Target: Kinase inhibitor

Target sequence: MELRSSAFVHHAAIPRRYTCDGEDVNPPLEFSGVPEGALSLAFIVDDPDAPAGIWVHWTLWNIAPDTRSIPEHSVPAGAVEGTTSFGKTGWGGPCPPSGEHRYFFKLYALDAVLDLSSSADKAALEQAMTNHTLAQAELIGLYRITRNSTGRMRQSPLPWRGGREADGVGGAVIRTPTCPVLASFPQAA

Starting minibinder: QEEEENEELSDEEWIILMESNKKVIKKFEETGDLEKVKKIMDEALKYYPNSFYFKRRFKKLLKDFEQ

All structures and binding changes described here are computed predictions, and none has been checked by measurement.

## Step 1

Problem: What happens when the starting binder takes E4L and N6Y in its opening loop, with D11V and K22S in helix 1?

Solution: It is expected to be a weaker binder. Binder N6 had hydrogen-bonded to the backbone of target T146, while D11 and K22 rested against target P51 and F86. The variant cannot be placed reliably, so disruption of these contacts is only an inference.

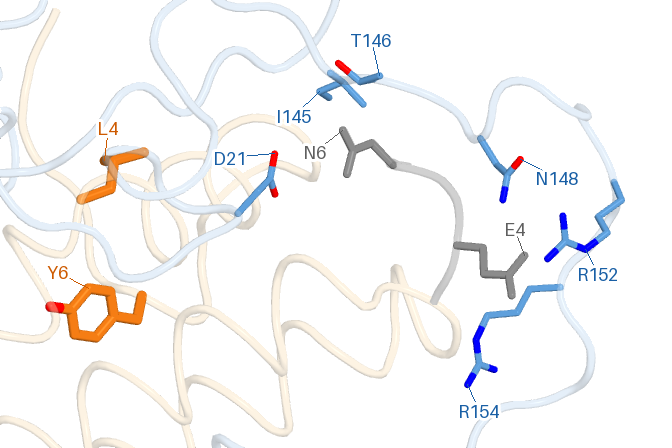
E4L and N6Y near target I145, T146 and N148, with old side chains gray, new ones orange and target residues blue. In every panel, a dashed line is a polar contact in that particular model; the text follows the consensus of the predictions, so the two can differ.

## Step 2

Problem: How does the baseline, still the starting design, respond to L9D in the loop and K55Q, K60I and K63I in helix 3?

Solution: The result is a poorer predicted binder, with no dependable pose. Binder L9 had lain against target P97, a nonpolar ring that probably suits aspartate badly. The lysines made little or no contact, though removing them also makes the binder more negative.

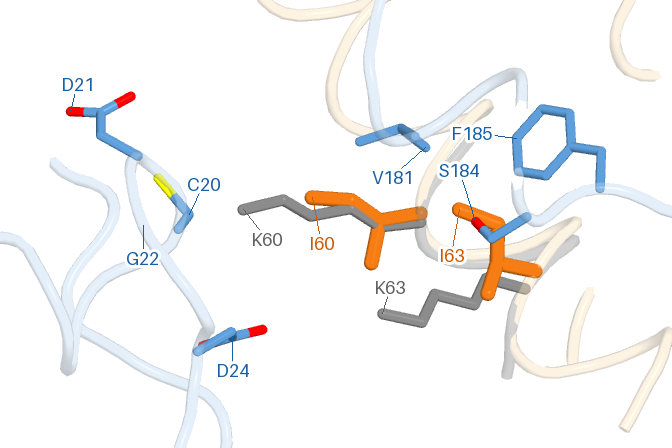
K60I and K63I overlaid on the baseline pose, with target D21, D24 and V181.

## Step 3

Problem: What do the loop swaps E2T and E8D do alongside R57E and K63Y in helix 3?

Solution: A weaker binder is expected. Binder E8 had touched target S98, and binder R57 target C20. Glutamate at 57 might be repelled by the target's neighboring D21, but the new arrangement is too uncertain to show this.

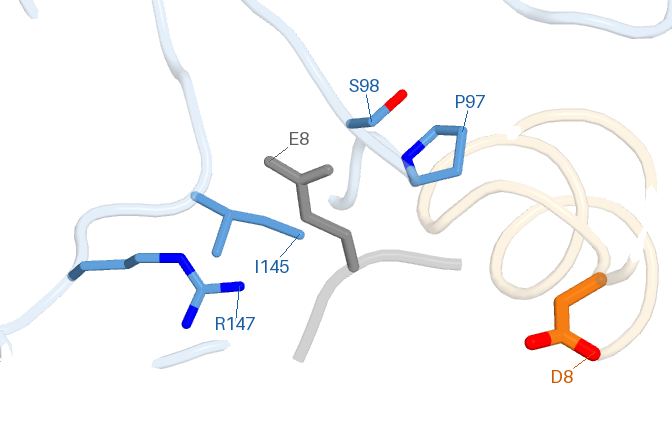
E8D on the baseline pose, with target P97, S98 and R147.

## Step 4

Problem: How does E5Y in the loop fare with L62T in helix 3?

Solution: The pair makes a poorer predicted binder. Binder E5 only grazed target T146, R147 and R152, L62 had no lasting contact, and the variant's placement is unresolved. The contacts do not explain this result.

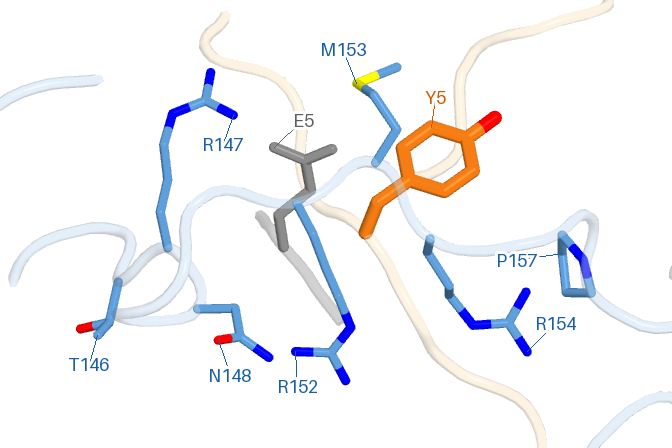
E5Y on the baseline pose, with target T146, R147 and R152.

## Step 5

Problem: What follows from D11Y and E29D, both in helix 1?

Solution: This variant is expected to be a weaker binder. Binder D11 had sat against target P51, while E29 only brushed target G87. A bulky tyrosine may fit poorly beside that proline, although there is no trustworthy pose to check.

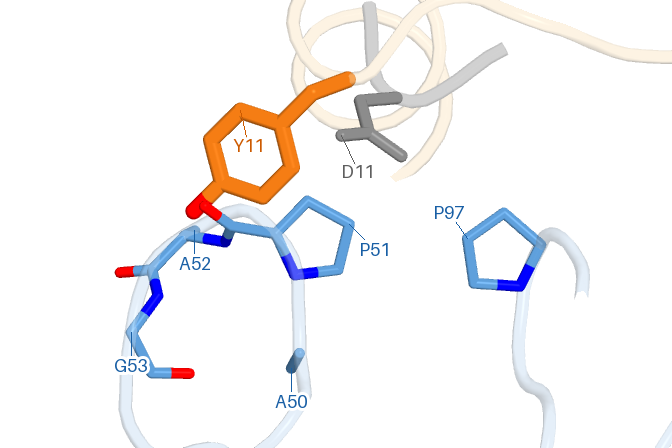
D11Y on the baseline pose, with target A50, P51 and A52.

## Step 6

Problem: What is the effect of S10F in the loop, M18I in helix 1, and L62F and E66F in helix 3?

Solution: They give a poorer predicted binder whose position is uncertain. Of the replaced residues, only M18 was firmly engaged, nestling against target W55, F86 and C95. Shorter, branched isoleucine may fill that hydrophobic patch less well than flexible methionine, but the added phenylalanines could also matter.

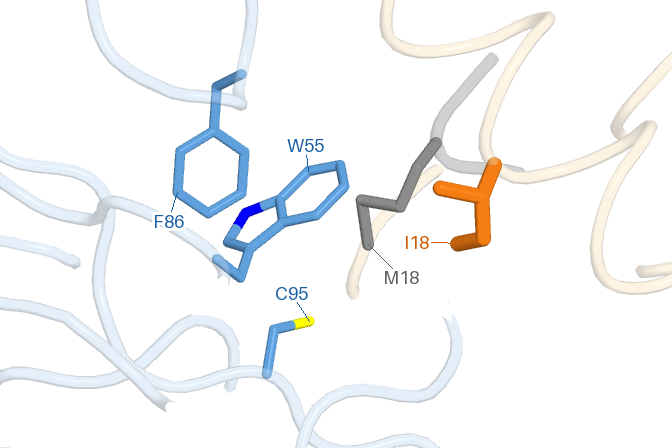
M18I on the baseline pose, with target W55, F86 and C95.

## Step 7

Problem: What comes of reversing two charges, with E5R in the loop and E29R in helix 1?

Solution: The binder is expected to be weaker. Both glutamates lay at the fringe of the interface, and the variant has no reliable placement. Arginine at 5 could be repelled by target R147 and R152, though that would not explain why uncharged replacements there fare poorly too.

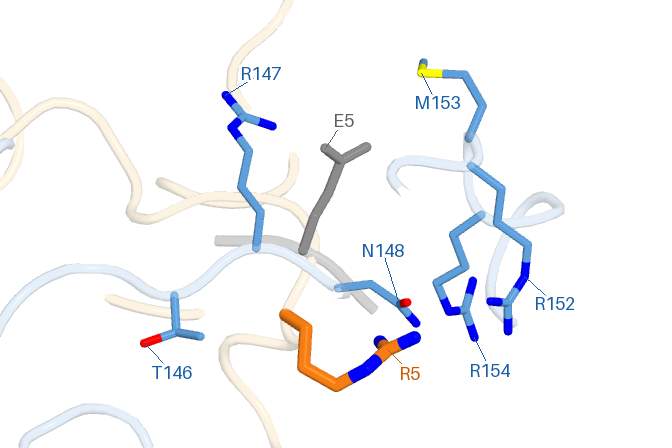
E5R on the baseline pose, with target R147, R152 and R154.

## Step 8

Problem: How do K22M in helix 1 and L62V in helix 3 compare with the baseline?

Solution: Together they yield a poorer predicted binder, without a settled pose. Binder K22 had leaned on target F86, and L62 made no steady contact. Methionine keeps a long chain but lacks a charged tip, and valine is less comfortable in a helix than leucine. Either could contribute.

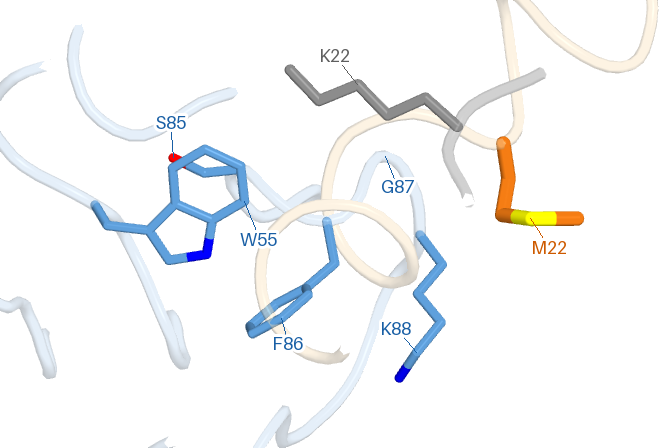
K22M on the baseline pose, with target S85, F86 and G87.

## Step 9

Problem: What happens with L9I in the loop, K22R in helix 1, and Y53P and F54M in helix 3?

Solution: This combination is expected to be a weaker binder. Binder Y53 had touched target C20 and C95 and hydrogen-bonded to the C95 backbone; the new contacts are unclear. L9I and K22R preserve side-chain character, whereas proline lacks a backbone NH and may distort helix 3, making it a plausible suspect.

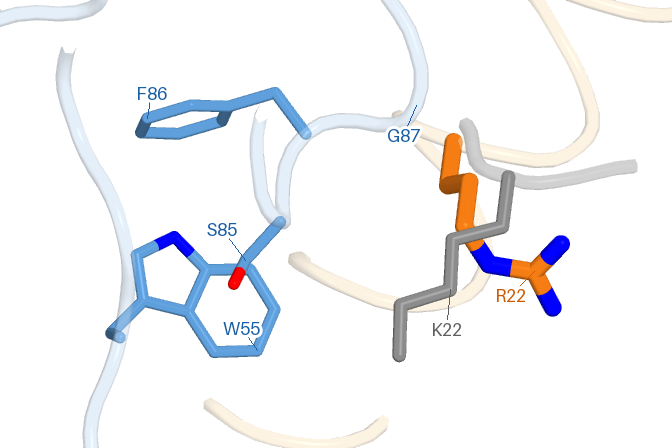
K22R with target W55, S85, F86 and G87.

## Step 10

Problem: Where do N6M in the loop and L62F in helix 3 leave the design?

Solution: It becomes a poorer predicted binder. Binder N6 had lain along target I145 and T146, bonding to the latter's backbone. Methionine cannot reproduce an amide's hydrogen bonding, but with two swaps and no credible pose, the cause stays open.

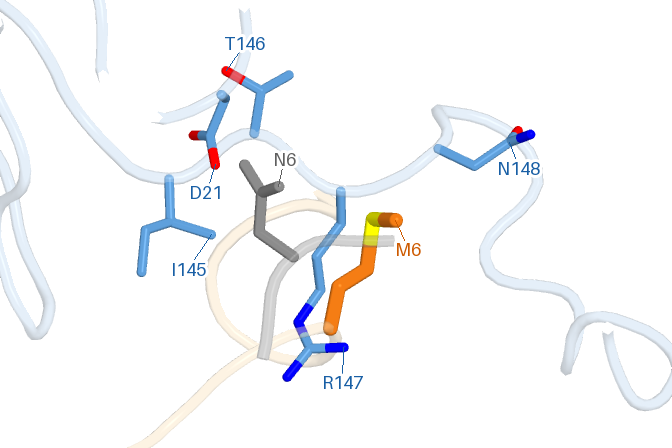
N6M on the baseline pose, with target I145 and T146.

## Step 11

Problem: What does L9I in the loop do when paired with R56K in helix 3?

Solution: The variant is expected to be a stronger binder, and both swaps enter the baseline. Binder I9 keeps leucine's packing and backbone-to-backbone hydrogen bond with target P97. Binder K56 retains the salt bridge to target D21, now also pressing against it and hydrogen-bonding to the C20 and D21 backbones, though the target's positive R16 remains close.

Lysine's compact tip may fit this loop better than arginine's broad one, but neither swap is tested alone. The binder also shifts, bringing its K27 onto target F185 and loosening its N6 from target T146.

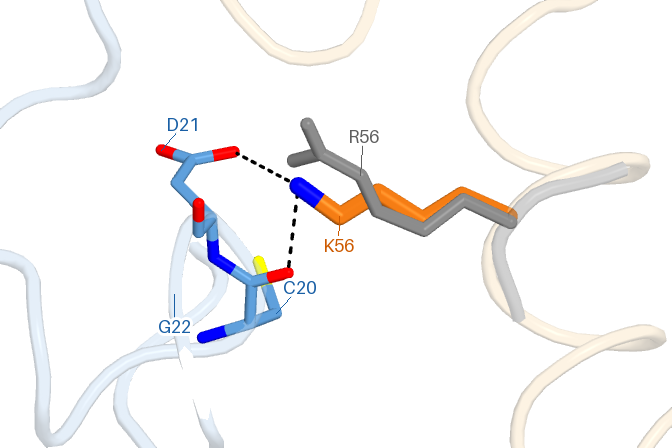
R56K, with the old binder overlaid on the new pose beside target C20, D21 and G22.

## Step 12

Problem: How does the new baseline take E7D and P49F in loops, Y47M in helix 2 and K56H in helix 3?

Solution: It turns into a far poorer predicted binder that cannot be placed with confidence. Histidine is shorter than lysine and mostly neutral, so it probably gives up the salt bridge to target D21. The binder also loses the Y47 ring that lay against target C179 and P180.

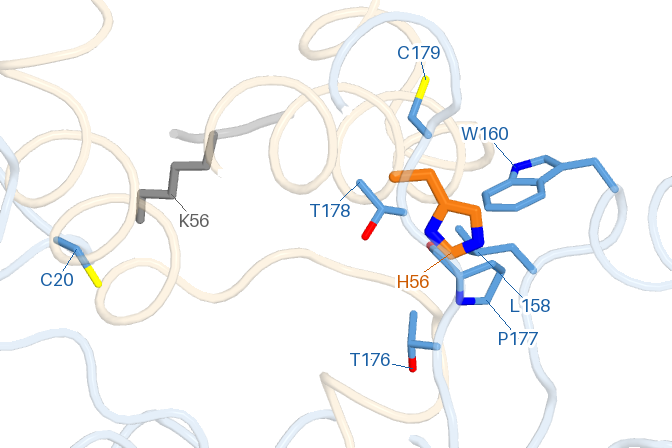
K56H on the baseline pose, with target C20, T178 and C179.

## Step 13

Problem: What results from E12R, I25V, K26N and E30D, all along helix 1?

Solution: A much weaker binder is expected. Binder E12 had hydrogen-bonded to the backbones of target R175 and T176, while I25 and K26 touched target K88 and A188. Reversing the charge beside R175 may be costly, though the new geometry is undetermined.

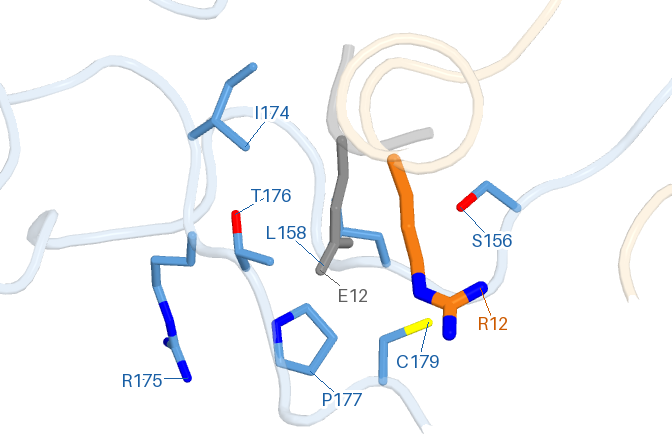
E12R with target R175, T176 and P177.

## Step 14

Problem: What do E5T in the loop and Y47M in helix 2 change?

Solution: They produce a poorer predicted binder. Binder T5 gains a hydrogen bond to the backbone of target N148, which glutamate only skimmed. However, M47 loses tyrosine's contact with target C179 and P180, and as the pose moves, binder E8 leaves target I145. The lost packing appears to outweigh the new bond.

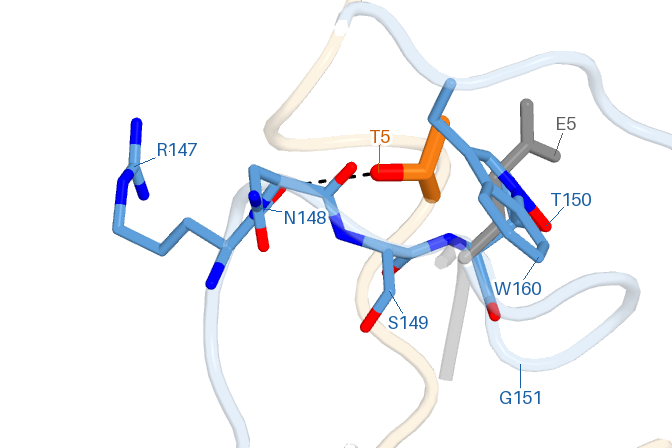
E5T on the new pose, with target R147, N148 and S149.

## Step 15

Problem: How does I25V in helix 1 fare with F52R in helix 3?

Solution: This design is expected to be a weaker binder. Binder I25 had rested on target K88, which the shorter valine hardly reaches here, and position 52 has no stable contact before or after. In the shifted pose, binder N21 bonds to the target's F86 backbone and binder D64 pairs with K88, but binder E8 and K56 lose packing against target I145 and D21. Neither swap can be singled out.

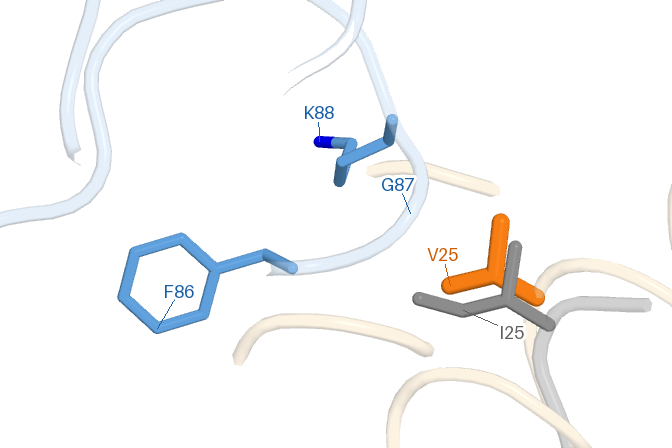
I25V with target F86, G87 and K88.

## Step 16

Problem: What happens with L17A, K22R and I25V in helix 1, plus Y53V in helix 3?

Solution: The result is a far better predicted binder, and all four swaps join the baseline. Binder R22 keeps lysine's contact with target F86 and G87 and adds a hydrogen bond to the S85 backbone, plausibly through its longer reach. Binder V25 stays against target K88, while position 17 remains out of steady contact.

Binder Y53 had touched target C95 and I145 and bonded to the P96 backbone; valine merely grazes C95. As the pose shifts, binder F52 settles onto target C95 and P97, and N21 bonds to the target's F86 backbone. Binder E8 leaves target I145, and K56 loses its bond to target C20 and its packing against D21. The smaller residue at 53 may make room for F52, but the gain belongs to the set.

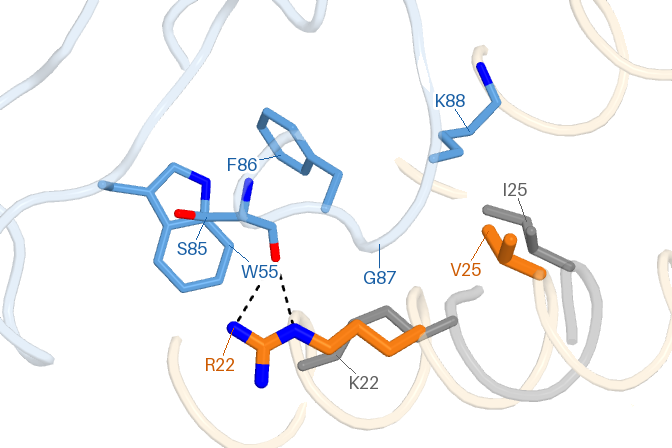
K22R and I25V with target S85, F86, G87 and K88.

## Step 17

Problem: What is the effect of K59R and D64E, two charge-preserving swaps in helix 3?

Solution: The binder is expected to be weaker. Position 59 stays clear of the target. Binder E64 keeps aspartate's salt bridge to target K88 but loses its packing there. Elsewhere, binder K63 loses its salt bridge and backbone hydrogen bond with target E23, while K27 gains contact with target P186. Side-chain length may therefore matter as well as charge.

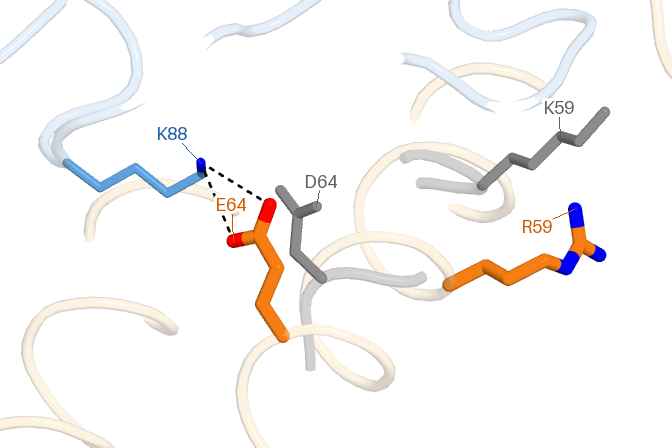
D64E and K59R with target K88.

## Step 18

Problem: How does the baseline respond to S20K and R22T in helix 1, N50W in a loop and D64E in helix 3?

Solution: It becomes a much poorer predicted binder, with no reliable pose. Threonine is probably too short to replace binder R22 along target S85, F86 and G87, and D64E again alters a partner of target K88. Binder S20 and N50 had little or no contact, so the effect of enlarging them is unclear.

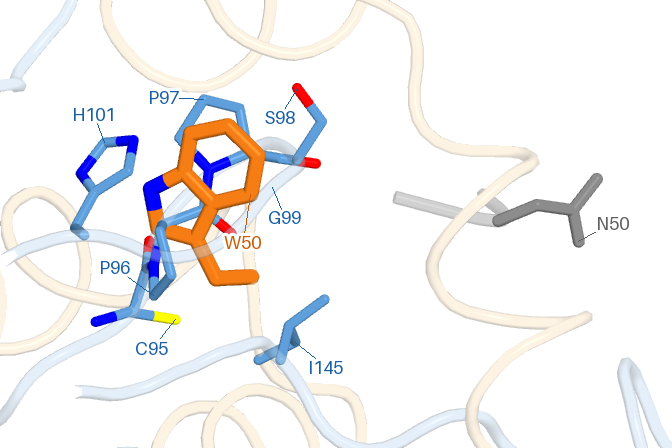
N50W on the baseline pose, with target C95, P97 and I145.

## The resulting design

The best predicted binder is the design from step 16, carrying L9I, L17A, K22R, I25V, Y53V and R56K.

Final sequence: QEEEENEEISDEEWIIAMESNRKVVKKFEETGDLEKVKKIMDEALKYYPNSFVFKKRFKKLLKDFEQ

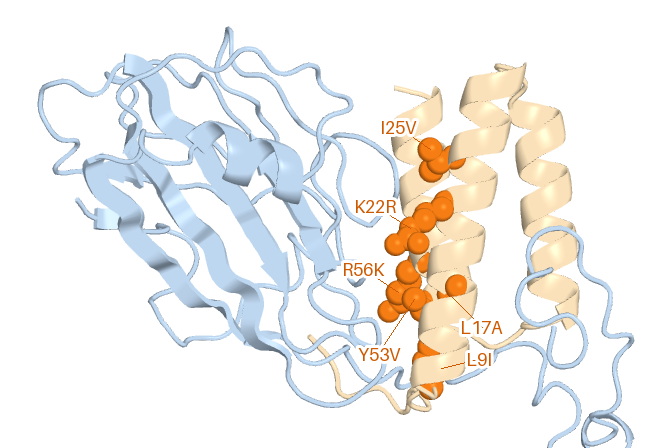
The final complex, with the target pale blue, the binder pale orange and side chains that differ from the start as orange spheres.

## What the predictions favor

The predictions favor a hydrophobic center over target P51, W55, F86, C95 and P97, supplied by binder I9, W14, I15, M18 and F52. Aliphatic chains at 9 and 15, flexible methionine at 18 and aromatic rings at 14 and 52 cover this surface, with a small residue at 53. Hydrogen bonds to the target backbone accompany the packing: I9 to P97, W14 to C95, N21 to F86 and the long, positive R22 to S85.

Along helix 3, they favor complementary charges of suitable length: lysine at 56 for target D21, lysine at 63 for target E23 and aspartate at 64 for target K88. Binder K60 adds bonds to the backbones of target D24 and W91.

They disfavor designs with aspartate at 9, short side chains at 22, proline at 53, histidine at 56 or glutamate at 57 or 64. Every design replacing binder E5, N6, D11, Y47 or L62 is also a poorer predicted binder. Because these swaps all come in groups, each is a caution rather than a rule: L9I, K22R and I25V appear in both better and poorer predicted binders.